The target is a bacterial protein containing a polymerase nucleotidyl transferase domain. Its binding site lies mainly along one helix, with small contributions from a second helix and an adjoining loop. The binder is a nanobody of 124 residues.

Target sequence: MTANDYKIARELKEMLASQTNLLDFRVFGSRARGDADTESDMDVFVEVESLTPEVKEKIHETTWAVGFKNFMVISPLIVSRFELEQTALRSSSIIRSITREGVTV

Starting nanobody: QVQLQESGGGLVQAGGSLRLSCAASGRTDGIVAMGWFRQAPGKEREFVATVIYLSGLTVYADFVKGRFTLSRDNAKNMVYLQMNSLKPEDTAVYYCGALVRREDGNGLVPHAYWGQGTQVTVSS

Structure prediction before any mutation:
């Protein structure tokens, strides 16, 4: 990840932590692997304790506003602790990829 | 579609104040954030301030250092930027921006709309 990517990701993490019960936050995809260009999306993994429609909307709006501020498209993958612990999601290829390649900030 | 109209720019002496206004019209029910950006000649556009509609959270660029205050009037779909203690470095075209949820429901990425800009000139 570039220094600019790291700065943007930390800003988003800090805002989400102030507004939600954030459990984990990681950058994944091309920016985490280091094969992104300046126009690539930033993919972020967002795990919260409890996921309601209101919490999900707050995460989306905050993510969009940080992207807006920084001229970057930021795409969140939002999950709850229940989904990761109690459903087949934990075995999915995307979650395994995030576990292997995701960058904490 | 959303239209944005800025007003309140002008010439002011260093240390002075200006209040910028931005009115949103059109399909405004999908607005999720509004804010101010600026662009000085020969420079890239830079962020000044934004408000997130759902939470009411306001965010400022570091260079603001408490000199500018963003506020909004929800009933009129307006945002304001009160600019105090202005410096020559604040000279730029100031743009209002709005982030609008796409109405077709298939887009998870909202669309940004921009105003025409208003010139702020701060003389020393």
């Amino acid at each position: 990840m570039t220094a600019n990517d790291y700065k943007i990701a930390r800003e988003l993490k800090e805002m989400l932590a102030s507004q939600t019960n954030l459990l984990d936050f990681r950058v994944f995809g091309s920016r985490a692997r280091g094969d992104a260009d300046t126009e690539s999306d930033m993919d972020v993994f967002v795990e919260v304790e409890s996921l309601t429609p209101e919490v999900k909307e707050k995460i989306h709006e905050t993510t969009w506003a940080v992207g807006f501020k920084n001229f970057m498209v930021i795409s969140p993958l939002i999950v709850s602790r229940f989904e990761l612990e109690q459903t087949a999601l934990r075995s999915s290829s995307i979650i395994r990829s995030i576990t292997r390649e995701g960058v904490t900030v | 579609q959303v239209q944005l109209q800025e007003s309140g720019g002008g010439l002011v002496q260093a240390g002075g104040s200006l209040r910028l206004s931005c009115a949103a019209s059109g399909r405004t029910d999908g607005i999720v954030a509004m804010g101010w950006f600026r662009q000085a000649p020969g420079k890239e556009r830079e962020f000044v301030a934004t408000v997130i509609y759902l939470s009411g959270l306001t965010v400022y660029a570091d260079f603001v250092k408490g000199r500018f205050t963003l506020s909004r009037d929800n009933a009129k779909n307006m945002v304001y930027l009160q600019m105090n203690s202005l410096k020559p470095e604040d000279t730029a075209v100031y743009y209002c921006g709005a982030l609008v949820r796409r109405e077709d429901g298939n887009g998870l990425v909202p669309h940004a709309y921009w105003g025409q800009g208003t010139q702020v000139t701060v003389s020393s």

Numbering runs sequentially along each chain rather than following an antibody scheme. All structures are computed, and each change in binding reflects how a predictive model rates the variant's interface, with nothing measured.

The target's main helix presents the charged Glu57, Lys58 and Glu61, followed by Trp64, Ala65, Phe68 and Lys69, with Phe71 in the loop beyond. In the starting nanobody, Ile52 and Leu54 of CDR2 lie against the stretch from Glu57 to Ala65, and Arg101 of CDR3 forms salt bridges with Glu57 and Glu61. Val32 and Ala33 of CDR1 and Leu99 and Pro110 of CDR3 gather around Trp64 and Phe68, while the framework residues Phe37, Arg45, Phe47 and Trp114 cover the end from Phe68 to Phe71. Each round mutates the best design so far, initially this nanobody, and is compared with it.

Round 1 changes tyrosine 53 to serine and leucine 99 to aspartate, and the variant is predicted to bind far more weakly. The model cannot place it reliably on the target. Tyr53 in CDR2 only grazes the target's Glu61, whereas Leu99 rests against Trp64 and Phe68. Burying a carboxylate beside those rings is probably costly, although the two mutations are not tested separately.

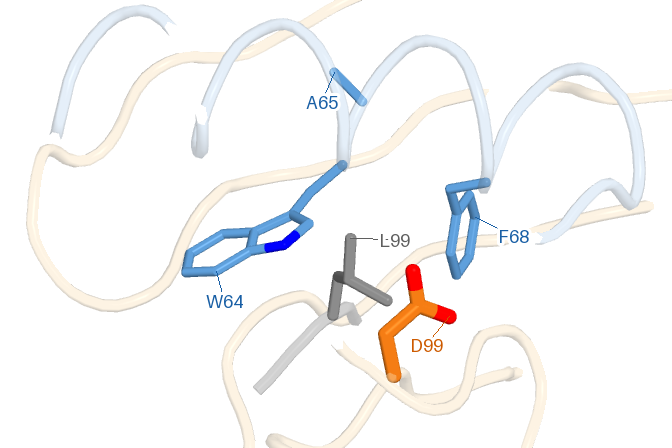
Leucine 99 to aspartate, with the old side chain in gray, the new one in orange and the target's Trp64, Ala65 and Phe68 in blue. These views use one predicted model apiece and draw its polar contacts as dashes; the text counts only contacts that most of the models share.

In round 2, glycine 35 to asparagine gives a design that ranks far lower and has no dependable bound position. Gly35, in CDR1, makes only marginal contact with the target's Phe68. The absence of a side chain may be what leaves room for that ring, or what lets the nanobody fold properly beneath it.

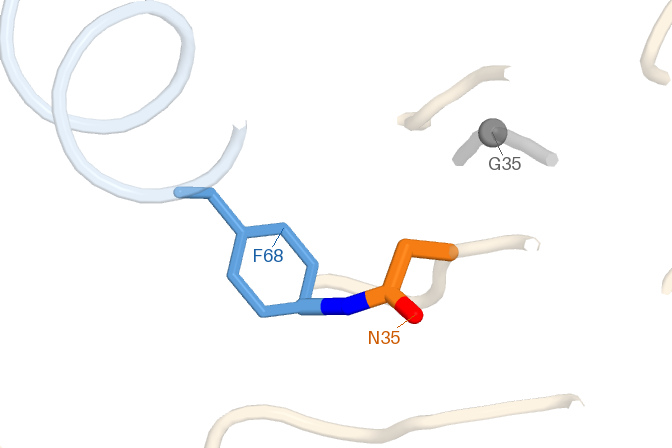
Glycine 35 to asparagine, beside the target's Phe68.

Round 3 mutates proline 110 to glutamate, which is expected to make a weaker binder. Pro110 lies against the target's Trp64; the glutamate instead hydrogen bonds to it and touches Val73. The nanobody shifts, bringing its Ile52 against Trp64 too. These new contacts apparently do not make up for losing a rigid, nonpolar ring beside the tryptophan.

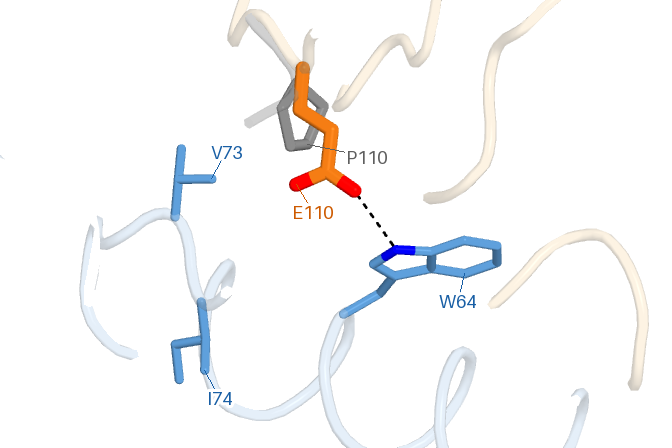
Proline 110 to glutamate near the target's Trp64, Val73 and Ile74, with the old binder laid onto the new pose.

Round 4 pairs glycine 97 to leucine with leucine 108 to phenylalanine, and the result ranks much lower. No convincing complex emerges. Both original CDR3 residues sit at the margin of contact, Gly97 by the target's Phe68 and Leu108 by Trp64. Each replacement adds bulk, so crowding is a plausible cause, but either could be responsible.

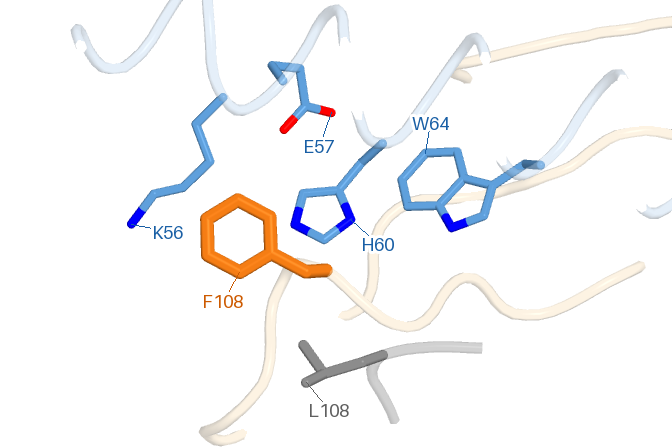
Leucine 108 to phenylalanine, with the target's Lys56, Glu57, His60 and Trp64.

With leucine 99 to alanine and glycine 107 to glutamate, the round 5 variant is predicted to bind more weakly. Ala99 still meets the target's Phe68 but no longer reaches Trp64. Position 107, also in CDR3, has no consistent target contact as either residue. The shortened side chain at 99 is thus the likelier cause, though an effect of the added charge remains possible.

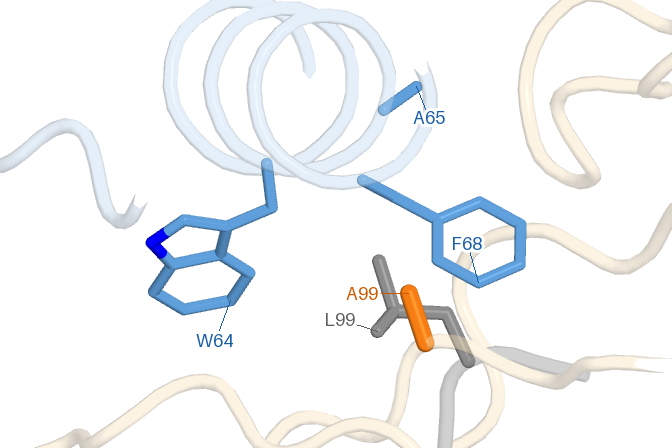
Leucine 99 to alanine, facing the target's Trp64, Ala65 and Phe68.

Round 6 combines valine 32 to alanine with leucine 99 to arginine and is expected to yield a much weaker binder. Its placement on the target is uncertain. The first mutation trims a side chain that touches the target's Glu61 and Trp64, and the second puts a long, charged group where leucine meets Trp64 and Phe68. Both could disrupt the nonpolar surface around the tryptophan.

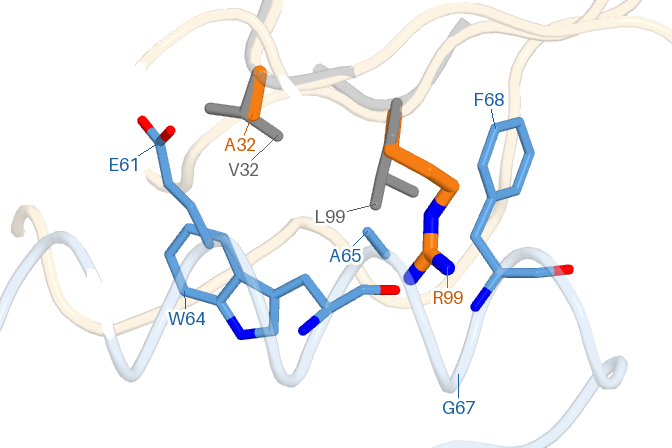
Leucine 99 to arginine and valine 32 to alanine near the target's Glu61, Trp64 and Phe68, with the variant laid onto the earlier design's pose.

Leucine 99 to aspartate returns in round 7 alongside arginine 101 to isoleucine, and the pair ranks far lower. The model finds no trustworthy binding arrangement. Besides placing a charge by the target's aromatic rings, the variant gives up the residue that forms salt bridges with Glu57 and Glu61. The individual costs are unresolved, and the starting nanobody remains the best design so far.

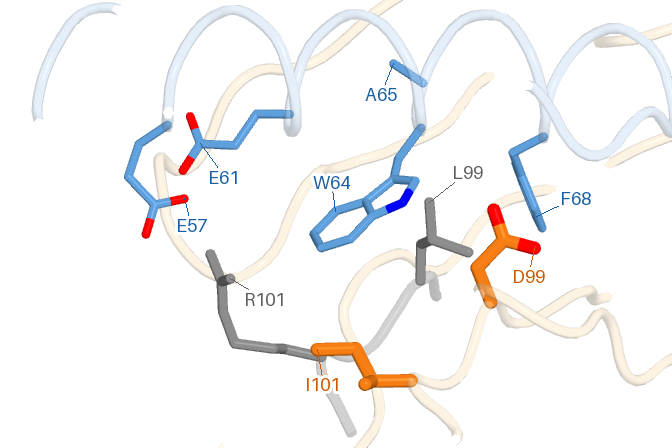
Leucine 99 to aspartate and arginine 101 to isoleucine, opposite the target's Glu57, Glu61, Trp64 and Phe68.

Round 8 changes alanine 33 to valine, and this design is predicted to bind more tightly. Ala33 touches only the target's Phe68, while valine also reaches Ala65, although the neighboring Val32 loses contact with Trp64. The small target alanine probably leaves a hollow in the helix surface that a branched, nonpolar side chain can fill. Val33 is carried forward.

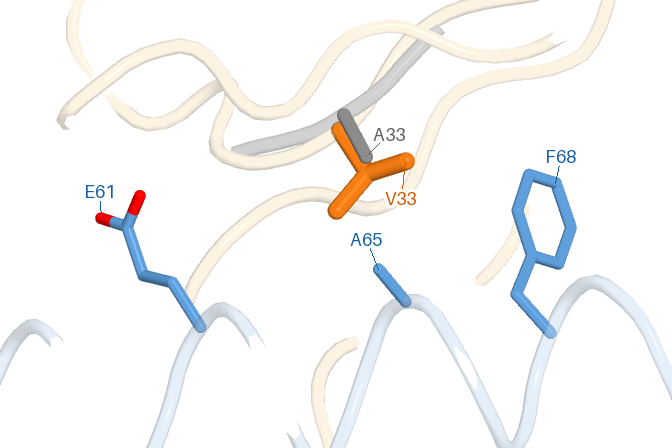
Alanine 33 to valine, with the target's Glu61, Ala65 and Phe68.

In round 9, alanine 98 to phenylalanine leaves the ranking about the same. Despite its size, the new CDR3 side chain only brushes the target's Phe68, as alanine does, which suggests that it points away from the interface. The binder's Val32 regains Trp64, but Leu54 loses its contacts with Glu57 and Lys58 and its backbone hydrogen bond to Glu61. The mutation is not kept.

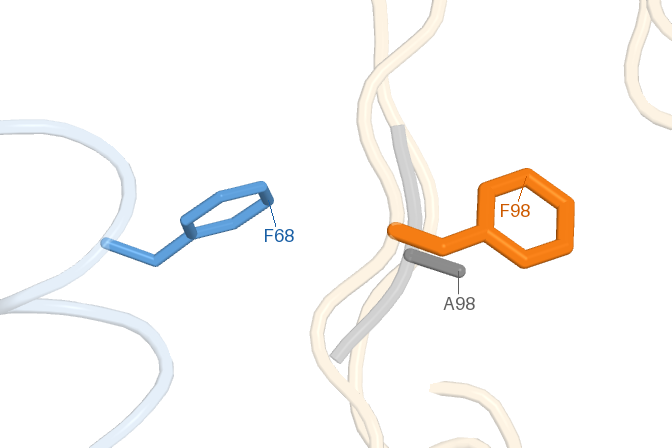
Alanine 98 to phenylalanine, near the target's Phe68.

Round 10 replaces glycine 107 with phenylalanine, and predicted binding is essentially unchanged. Gly107 now skims the target's His60 and Trp64, but the phenylalanine finds no lasting partner, and the binder's Val109 loses a contact with Val73. A hydrophobic ring seems to offer little where it does not meet the target, and glycine stays.

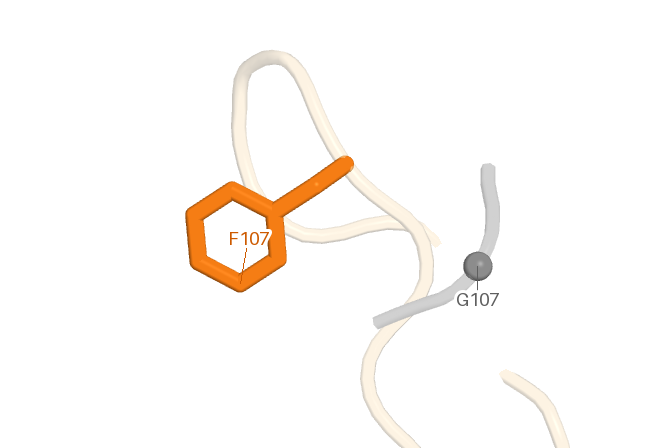
Glycine 107 to phenylalanine, with the old binder laid onto the new pose and no target residue close enough to be drawn.

Proline 110 to tryptophan, in round 11, is expected to give a weaker binder. Trp110 keeps the contact with the target's Trp64 and adds Val73, while the binder's Leu108 gains Trp64 and Ala112 gains Phe68. However, Arg101 loses its salt bridge to Glu61, and Val109 comes away from Val73. Since both a charged and an aromatic replacement rank lower, proline may matter for shaping CDR3 as well as for its own contact.

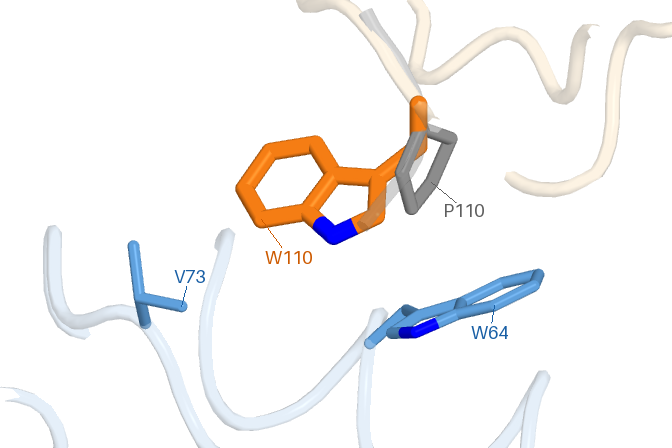
Proline 110 to tryptophan, next to the target's Trp64 and Val73.

Round 12 introduces isoleucine 52 to lysine and arginine 101 to lysine, and the variant ranks far lower. The model cannot settle on how it binds. Ile52 lies against the target's Glu61 and Ala65, where a lysine could be partly buried despite the nearby acid. Lys101 keeps the charge but lacks the broad guanidinium group that links Glu57 and Glu61. Either change could account for the drop.

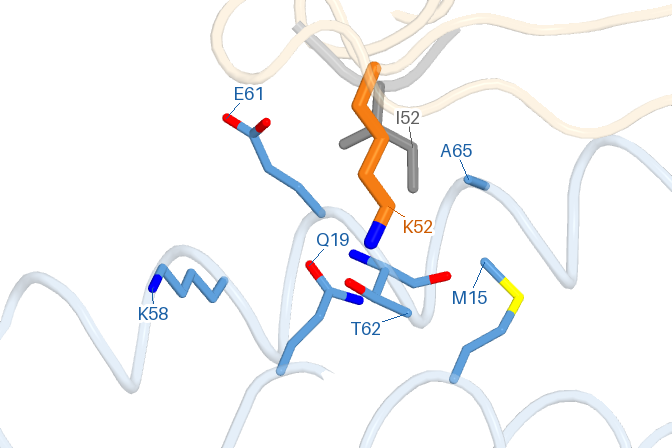
Isoleucine 52 to lysine near the target's Lys58, Glu61, Thr62 and Ala65, with the variant laid onto the earlier design's pose.

In round 13, leucine 99 to tyrosine is predicted to make the nanobody bind more weakly. Tyrosine retains the target's Trp64 and Phe68, adds Gly67, and hydrogen bonds to the backbone of Gly67, Phe68 and Met72. The pose shifts, so that the binder's Val32 trades Glu61 for Trp64, Ser55 hydrogen bonds to Glu61 and Leu108 reaches His60. Meanwhile Val33 leaves Ala65 and Leu54 leaves Lys58. The larger ring appears to win its contacts at the expense of the overall fit.

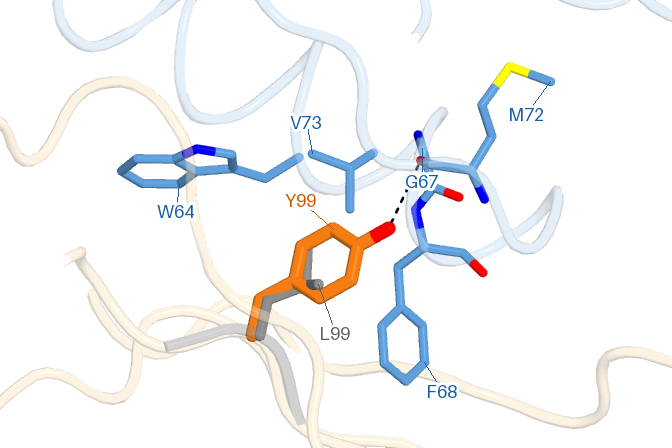
Leucine 99 to tyrosine among the target's Trp64, Gly67, Phe68 and Met72, with the old binder laid onto the new pose.

Round 14 changes leucine 54 to isoleucine, and the design ranks higher. Like leucine, Ile54 lies along the target's Glu57, Lys58 and Glu61, with a backbone hydrogen bond to Glu61. The differences are elsewhere: the binder's Val32 recovers Trp64, Ile52 adds Thr62 and Ser55 hydrogen bonds to Gln19, while Val33 loses Phe68. Branching closer to the backbone may seat CDR2 more favorably. Ile54 joins Val33 in the best design so far.

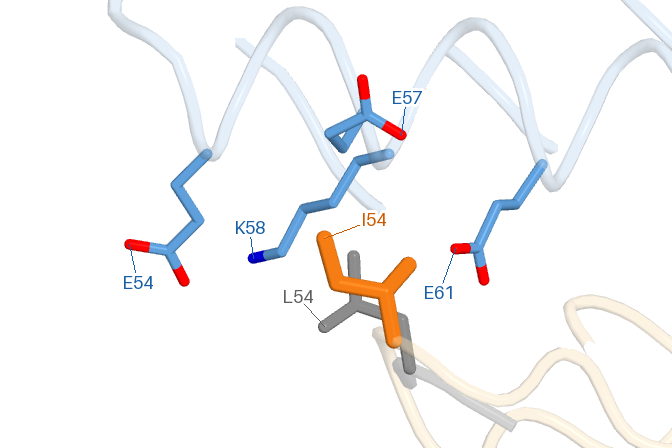
Leucine 54 to isoleucine, against the target's Glu54, Glu57, Lys58 and Glu61.

Leucine 57 to isoleucine, in round 15, makes little difference to predicted binding. The binder's Leu57, in CDR2, is only just within reach of Met15 and Gln19 on the target's second helix. Isoleucine settles against Gln19, but Ser55 loses its hydrogen bond to that residue. The gain and loss may cancel, and leucine is retained.

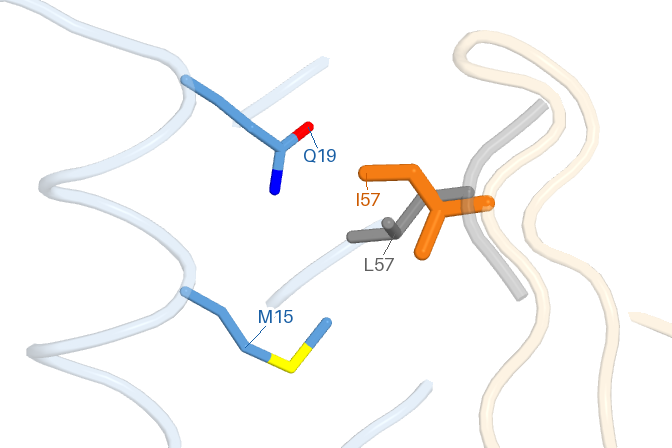
Leucine 57 to isoleucine, beside the target's Met15 and Gln19.

Round 16 combines serine 55 to threonine with leucine 108 to proline, giving what is expected to be a stronger binder. Thr55 rests against the target's Lys58 in place of serine's hydrogen bond to Gln19. Pro108 fits against His60 and Trp64, whereas leucine only grazes the tryptophan. The binder's Val59 loses a contact with Met15. Threonine's extra methyl group and a stiffer CDR3 could each help, but their contributions cannot be separated. Both are carried forward.

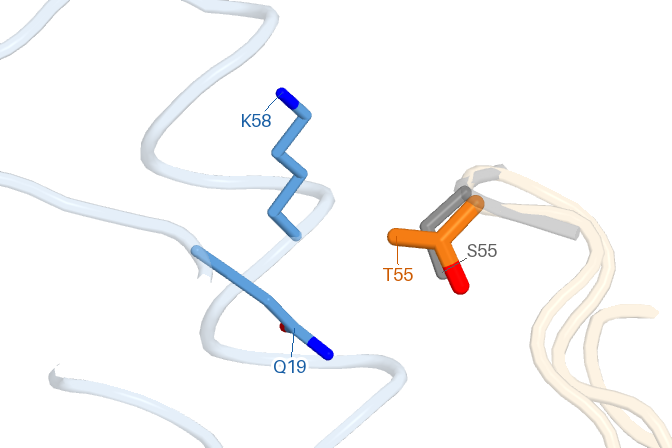
Serine 55 to threonine, with the target's Gln19 and Lys58.

In round 17, leucine 99 to isoleucine ranks about level with the best design so far. Isoleucine contacts the same target residues, Trp64 and Phe68, and the binder's Phe37 gains Lys69. The position seems to accept either branched aliphatic side chain of this size, and Leu99 stays.

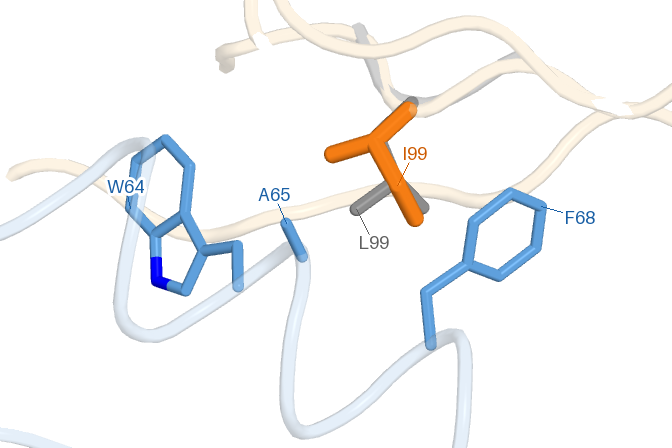
Leucine 99 to isoleucine, facing the target's Trp64, Ala65 and Phe68.

The best design overall comes from round 16 and carries alanine 33 to valine, leucine 54 to isoleucine, serine 55 to threonine and leucine 108 to proline. It ranks far higher than the starting nanobody, and its interface is predicted with confidence.

Final nanobody: QVQLQESGGGLVQAGGSLRLSCAASGRTDGIVVMGWFRQAPGKEREFVATVIYITGLTVYADFVKGRFTLSRDNAKNMVYLQMNSLKPEDTAVYYCGALVRREDGNGPVPHAYWGQGTQVTVSS

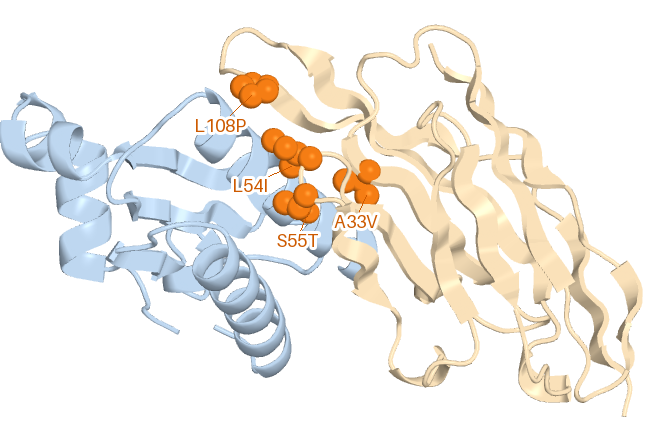
The whole final complex, with the target in pale blue, the binder in pale orange and the side chains that differ from the start as orange spheres.

Against this target, the predictions favor compact, nonpolar side chains fitted closely along the main helix. The target's Trp64 and Phe68 anchor the interface, and both are met by binder position 99, where leucine or isoleucine suits. Val32, Pro110 and Pro108 also surround the tryptophan, though Pro108 is tested only together with Thr55. The framework's Phe37, Phe47 and Trp114 cover Phe68, Lys69 and Phe71, but are never varied.

Farther along the helix, the predictions favor valine at binder position 33, facing the target's Ala65, and isoleucine at 54. Even the charged stretch of Glu57, Lys58 and Glu61 is met largely by Ile52, Ile54 and Thr55, probably through the target side chains' hydrocarbon portions. Arg101 supplies a complementary charge and keeps its salt bridge to Glu57 in the final design.

The predictions argue against replacing the binder's Pro110, enlarging Gly35 or putting tyrosine at 99. Charge or a very small residue at 99, lysine at 52, bulk at 97 and replacement of Arg101 are also suspect, although each appears only alongside another mutation. Aromatic rings at 98 and 107 bring no predicted benefit. Extra hydrogen bonds or bulk do not pay off in these models when they disturb the existing fit around the target's Glu61, Trp64, Ala65 and Phe68.